# Nanobody design against Mycolicibacterium parafortuitum HypA

Target, hydrogenase maturation factor HypA: MHEMAITLSVVDAVCEHAAGRRVHEVRLEVGALCAVVPDSMQFCFELATEGTAAAGARLDIDVRPGTGHCRTCGDDFVLADLILLCRCGSADIEVTAGRDILIRSMEVS

Starting nanobody (both chains are numbered sequentially): QVQLVESGGGLVQVGGSLRLSCVVSGSFFSLYTVGWYRQAPGKRREMVADIDIFGTTDYAGSVKGRFTISRDNAKKTSYLQMNNVKPEDTGVYYCRLGSSRDYWGQGTQVTVSS

Every structure and every judgment of binding here comes from computation, with no experimental measurement behind it.

## 1. D50R

The binder's D50, in CDR2, forms a salt bridge with R99 in a target loop. Changing it to arginine is computed to be unfavorable, and the starting design remains the current lead. The mutant has no reliably predicted binding mode. Reversing the charge probably turns an attraction to target R99 into a repulsion.

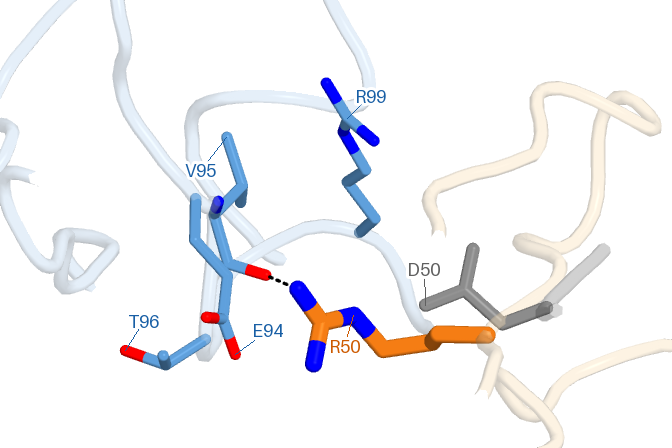
D50R near target E94, V95, T96 and R99, with the old side chain in gray, the new one in orange and target residues in blue. The close-ups each come from a single predicted structure, whose polar contacts are dashed; the text goes by what most predictions agree on, which may be fewer bonds.

## 2. F28H

In CDR1, F28 rests against the target's helix residues A13 and H17 and against its I103. The histidine mutant outperforms the current lead in silico and replaces it. H28 keeps only the A13 contact, while binder S30 gains a hydrogen bond to target S9. A smaller, more polar ring may let CDR1 settle better along the helix.

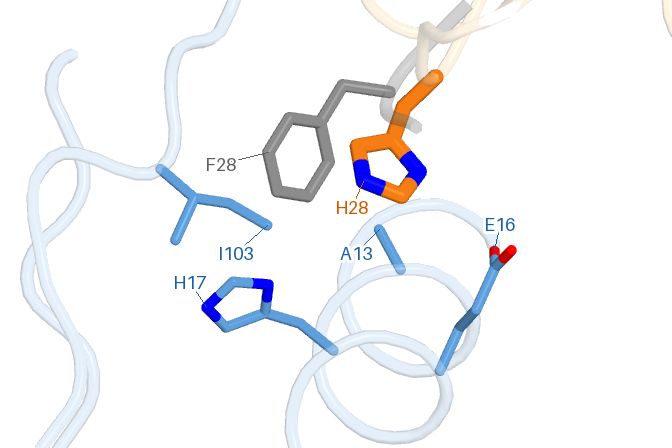
F28H with target A13, E16, H17 and I103.

## 3. L31F

CDR1 residue L31 packs against target S9, V10 and I101, and its backbone hydrogen-bonds to that of I101. With phenylalanine here, the design is expected to be a much weaker binder, so leucine stays. No dependable pose emerges. The space between the target's helix and strand likely fits a branched aliphatic side chain but not a larger, rigid ring.

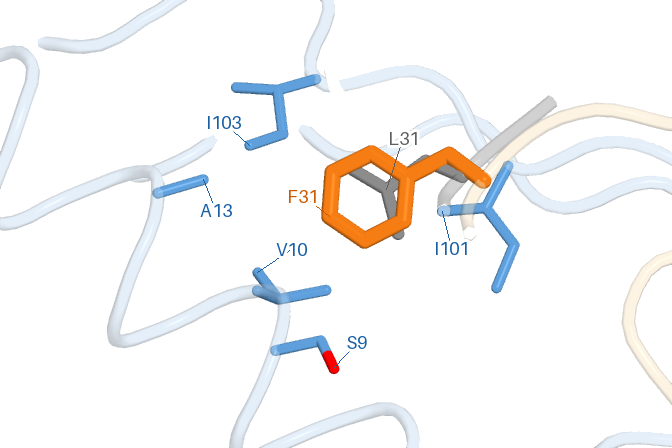
L31F with target S9, V10, A13, I101 and I103.

## 4. D58G

This mutation removes the side chain of CDR2 residue D58, which makes a salt bridge to target R71. The result is inferior by the score and is not kept. G58 has no consistent contact with the target. The lost charge pair is the simplest explanation, though glycine may also loosen the binder's backbone.

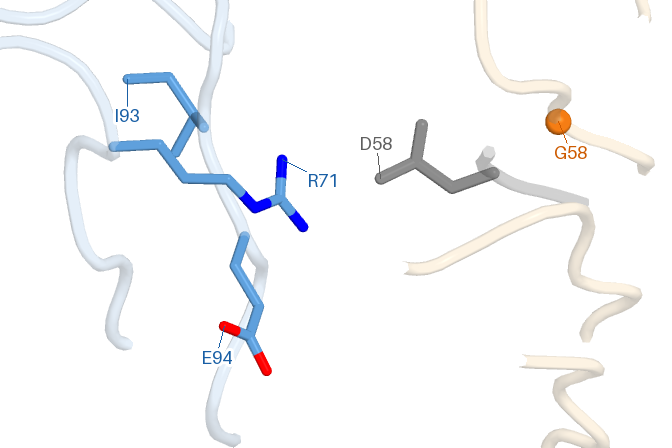
D58G with target R71, I93 and E94.

## 5. G98Y

The binder's G98, in CDR3, only grazes target D100. Tyrosine at this position underperforms badly in silico, leaving the current lead unchanged. The complex can no longer be modelled with confidence. A bulky ring may not fit beside the target loop, but no contacts are available to confirm that.

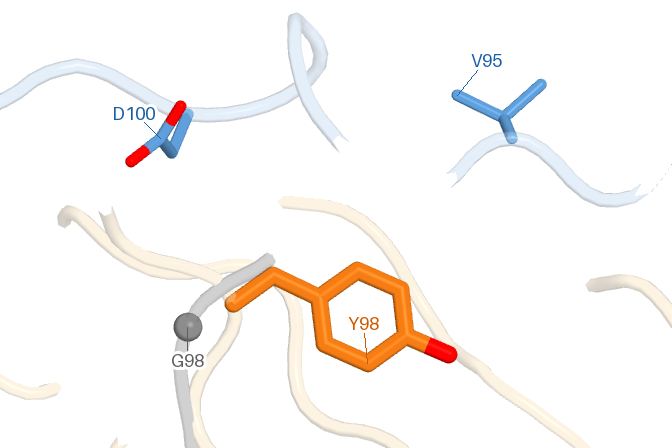
G98Y with target V95 and D100.

## 6. F54Y and G98E

Two binder positions change together: F54 in CDR2, which packs on target I6 and C34, and G98 in CDR3, which lightly touches target D100. The pair is computed to be favorable, and both mutations enter the current lead.

Y54 lies against target H2 and C34 and hydrogen-bonds to the C34 backbone. E98 packs along target T96, A97 and R99, hydrogen-bonds to the backbone of target G98 and R99, and forms a salt bridge with R99. Elsewhere, binder T33 gains packing on target R99, I53 reaches target C34, and R96 bonds to the target's T96 backbone. Binder Y32 loses its packing on target D100, and T33 its hydrogen bonds to that residue. Both new side chains plausibly supply polar partners that the old ones could not, but this step cannot divide the credit.

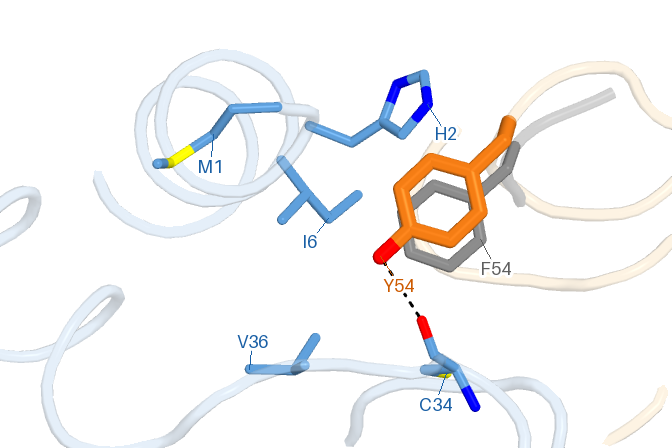
F54Y with target M1, H2, I6, C34 and V36.

## 7. Y54W and S99D

Binder Y54 contacts target H2 and C34 and bonds to the C34 backbone, while S99 in CDR3 just brushes target D100. Replacing them with tryptophan and aspartate gives a design that is far inferior by the score, and neither mutation is retained.

W54 preserves the backbone bond and packs on target H2, I6 and V36. Binder H28 also gains packing and a hydrogen bond with target H17. The new D99, however, puts a negative charge close to target D100. That repulsion is a plausible cause, although the larger ring at 54 could contribute.

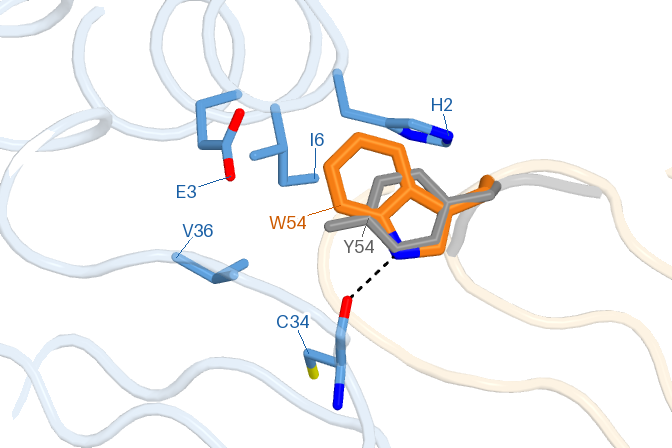
Y54W with target H2, E3, I6, C34 and V36.

## 8. S99R

Binder S99, in marginal contact with target D100, now becomes arginine with no other change. The mutant is expected to be a far weaker binder than the current lead and is dropped. No trustworthy pose is found, even though the new charge is opposite to that of D100. The position may have too little room for a long side chain, and the target's own R99 could also repel it.

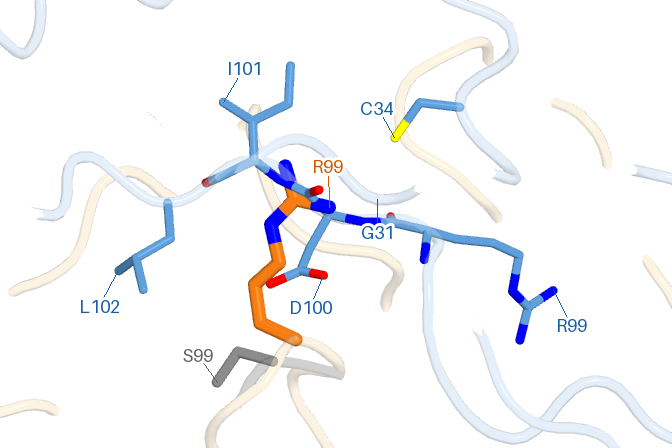
S99R laid onto the earlier design's pose, with target C34, R99, D100, I101 and L102.

## 9. Y32Q

CDR1 residue Y32 sits at the fringe of target R99 and D100, hardly touching either. Glutamine proves superior by the score and joins the current lead. Q32 makes the same faint contacts, so the interface does not explain the gain.

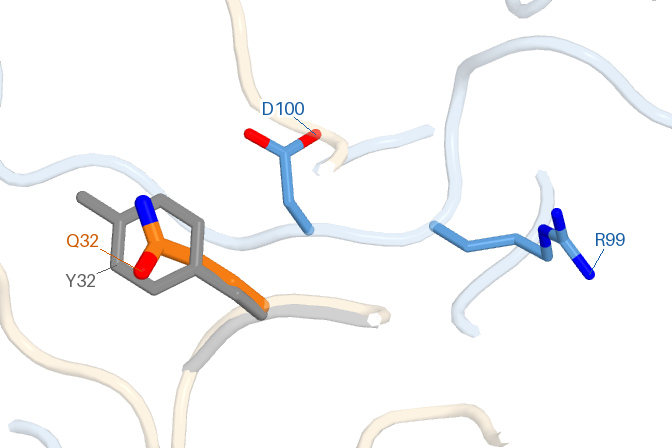
Y32Q with target R99 and D100.

## 10. T33Y

Next along CDR1, T33 packs on target R99 and hydrogen-bonds to its backbone. Swapping in tyrosine is computed to be strongly unfavorable, and threonine is kept. Y33 still packs on R99 and hydrogen-bonds to it, but binder D50 loses its salt bridge to that arginine, and binder E98 loses its bond to the backbone of target G98. The large ring seems to disrupt the network around R99, costing more than its own contacts return.

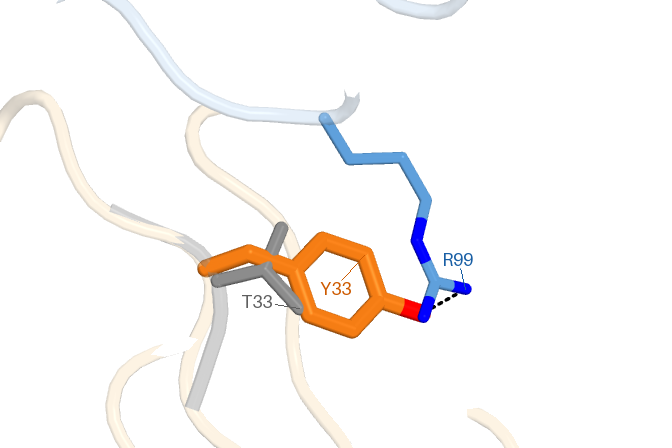
T33Y with target R99.

## 11. Y54F

This step removes the hydroxyl from binder Y54, which packs on target H2 and C34 and bonds to the C34 backbone. The phenylalanine version underperforms the current lead in silico, so tyrosine remains. F54 packs on target H2, I6 and C34, and the binder's framework residue Y37 gains a hydrogen bond to target E94, but the bond to C34 is gone. Because only the hydroxyl differs, this suggests that F54Y contributes in its own right to the gain in step 6.

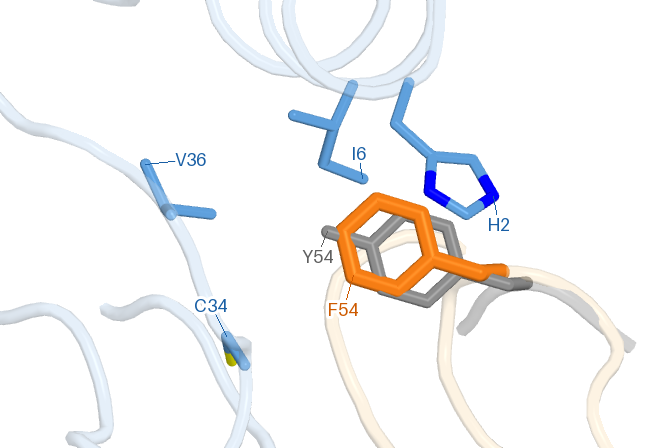
Y54F with target H2, I6, C34 and V36.

## 12. Y54H

Histidine is tried in place of the same binder tyrosine, with its H2 and C34 packing and its bond to the target backbone. The two designs are about level by the score, and the current lead keeps Y54. H54 packs on target I6 and retains the hydrogen bond to the C34 backbone, while binder L31 loses touch with I6. Taken with step 11, this implies that the bond matters more than the ring's exact packing.

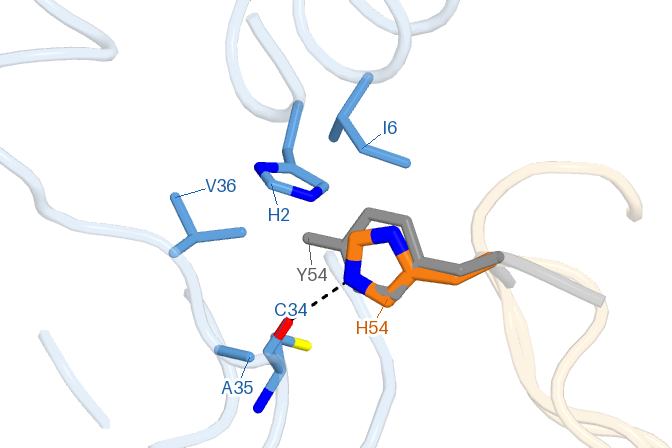
Y54H with target H2, I6, C34, A35 and V36.

## 13. D102E

The binder's D102, in CDR3, has no lasting contact with the target. Lengthened to glutamate, it yields what is expected to be a stronger binder, which becomes the current lead. E102 makes no steady contact either. Binder Y37 gains a hydrogen bond to target E94, Y54 adds packing on target I6, and E98 comes close to the like charge of target D100. The effect appears indirect, and these mixed changes do not clearly account for it.

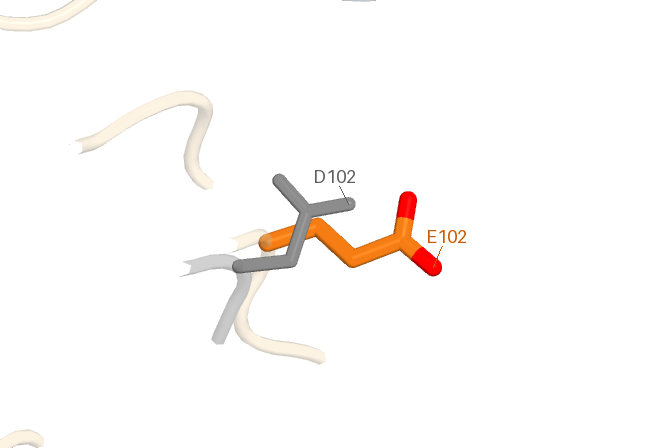
D102E, with no target residue close enough to be drawn.

## 14. L31N

In the current lead, binder L31 packs on target I6, S9, V10 and I101 and pairs backbones with I101. Asparagine is computed to be highly unfavorable here and is discarded. The pose shifts: N31 holds on to I101 through packing and the backbone bond, and it hydrogen-bonds to S9, but no longer packs on I6 or V10. A polar amide is probably a poor substitute for leucine in this largely hydrophobic patch.

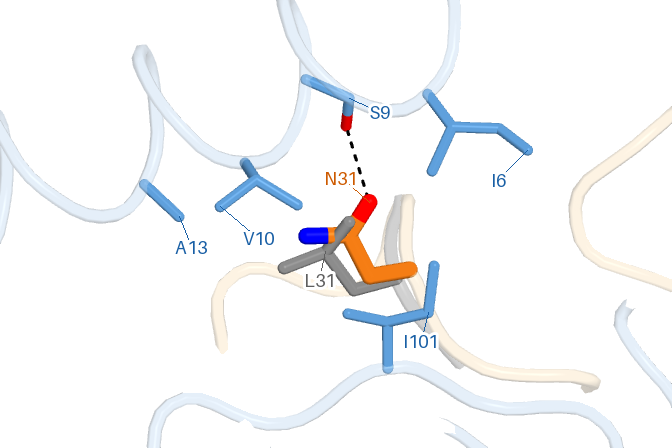
L31N with target I6, S9, V10, A13 and I101.

## 15. T33S and S99D

Binder T33 packs on target R99 and bonds to its backbone, and binder S99 makes glancing contact with target R64 and D100. With serine at 33 and aspartate at 99, the design underperforms by a wide margin in silico. Both mutations are left behind.

S33 keeps the threonine's contacts and adds a backbone hydrogen bond to target D100, which D99 only skims. Binder Q32 and E98 now pack on D100 too. Meanwhile, binder Y37 loses its bond to target E94, and binder R96 loses both its bond to the T96 backbone and its proximity to target R99. S99D is shared with step 7, making an acid near D100 the natural suspect, but it is not tested alone in either step.

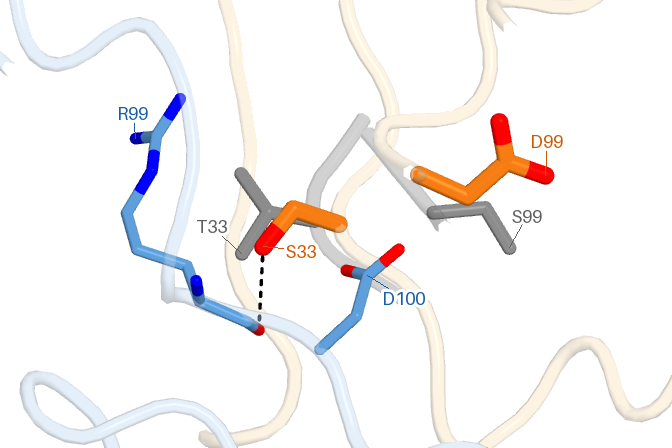
T33S and S99D with target R99 and D100.

## 16. L31E

This mutation puts a charge on binder L31, which sits among target I6, S9, V10 and I101 and is backbone-bonded to I101. By the score, the mutant is greatly inferior, and the current lead stands. The nanobody takes a different pose, in which E31 hydrogen-bonds to target H17, forms a salt bridge with R21, and packs and pairs backbones with M106. Burying a carboxylate in the original patch is likely too costly, and the new polar contacts do not appear to compensate.

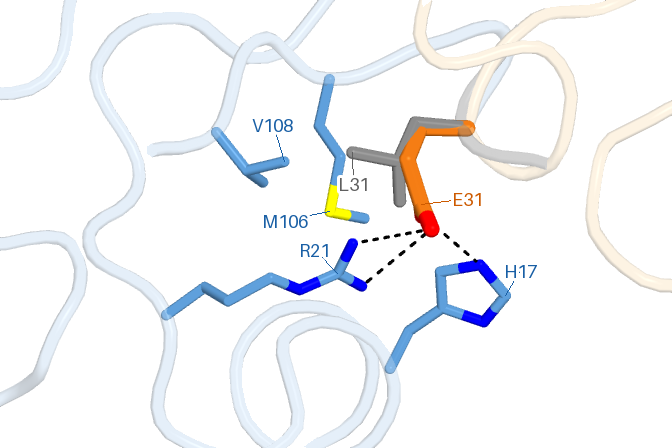
L31E, with the old binder laid onto the new pose, near target H17, R21, M106 and V108.

## 17. Y54F

Phenylalanine is tried again at binder position 54, now with E102 present and Y54 packing on target H2, I6 and C34 while bonding to the C34 backbone. The mutant is expected to be a weaker binder, and tyrosine is retained. F54 keeps all the packing and loses only the hydrogen bond, which strengthens the inference that the hydroxyl is what tyrosine adds.

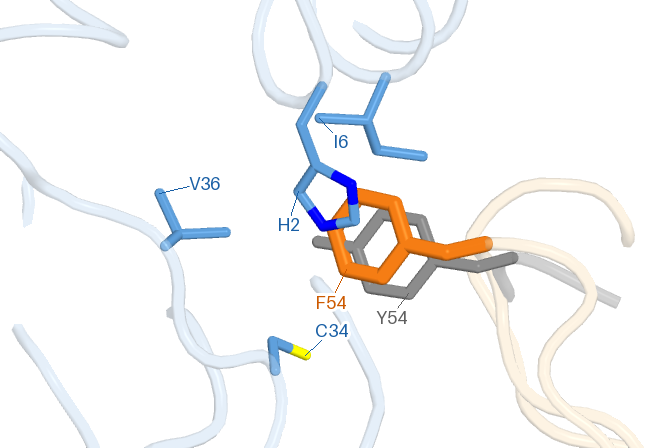
Y54F with target H2, I6, C34 and V36.

## The best design

The lead from step 13 is the best overall, carrying F28H, Y32Q, F54Y, G98E and D102E. It far outperforms the starting nanobody in silico, and its interface is predicted with confidence.

Final sequence: QVQLVESGGGLVQVGGSLRLSCVVSGSHFSLQTVGWYRQAPGKRREMVADIDIYGTTDYAGSVKGRFTISRDNAKKTSYLQMNNVKPEDTGVYYCRLESSREYWGQGTQVTVSS

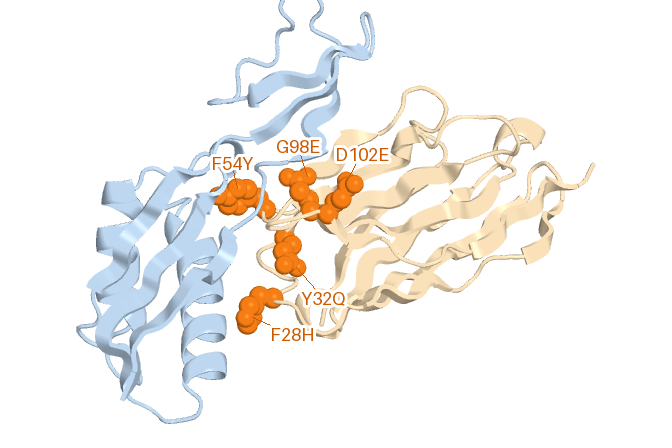
The whole final complex, with the target in pale blue, the binder in pale orange and the side chains that differ from the start as orange spheres.

## What the predictions favor against HypA

On the hydrophobic patch formed by target I6, V10 and I101, the predictions favor leucine at binder position 31, with its backbone paired to I101. Binder I53 adds packing on target I6, C34 and I101. Position 54 suits a ring that can hydrogen-bond to the target's C34 backbone, either tyrosine or histidine. At 28, histidine is preferred to phenylalanine, and in the final model it packs on target A13 and H17 and hydrogen-bonds to H17.

Target R99 is the center of the polar contacts. The favored arrangement surrounds it with acids at binder positions 50 and 98 and a compact threonine at 33. Binder Y37, R96 and S100 add hydrogen bonds to target E94, T96 and D100, respectively. Binder D58 is preferred to glycine, although its salt bridge to target R71 is not among the final contacts. Q32 and E102 are favored for reasons the contacts leave unclear.

The predictions argue against phenylalanine, asparagine or glutamate at binder position 31, arginine at 50, and tyrosine at 33 or 98. Position 99 is best left as serine: arginine is strongly disfavored, as are both double mutants containing aspartate.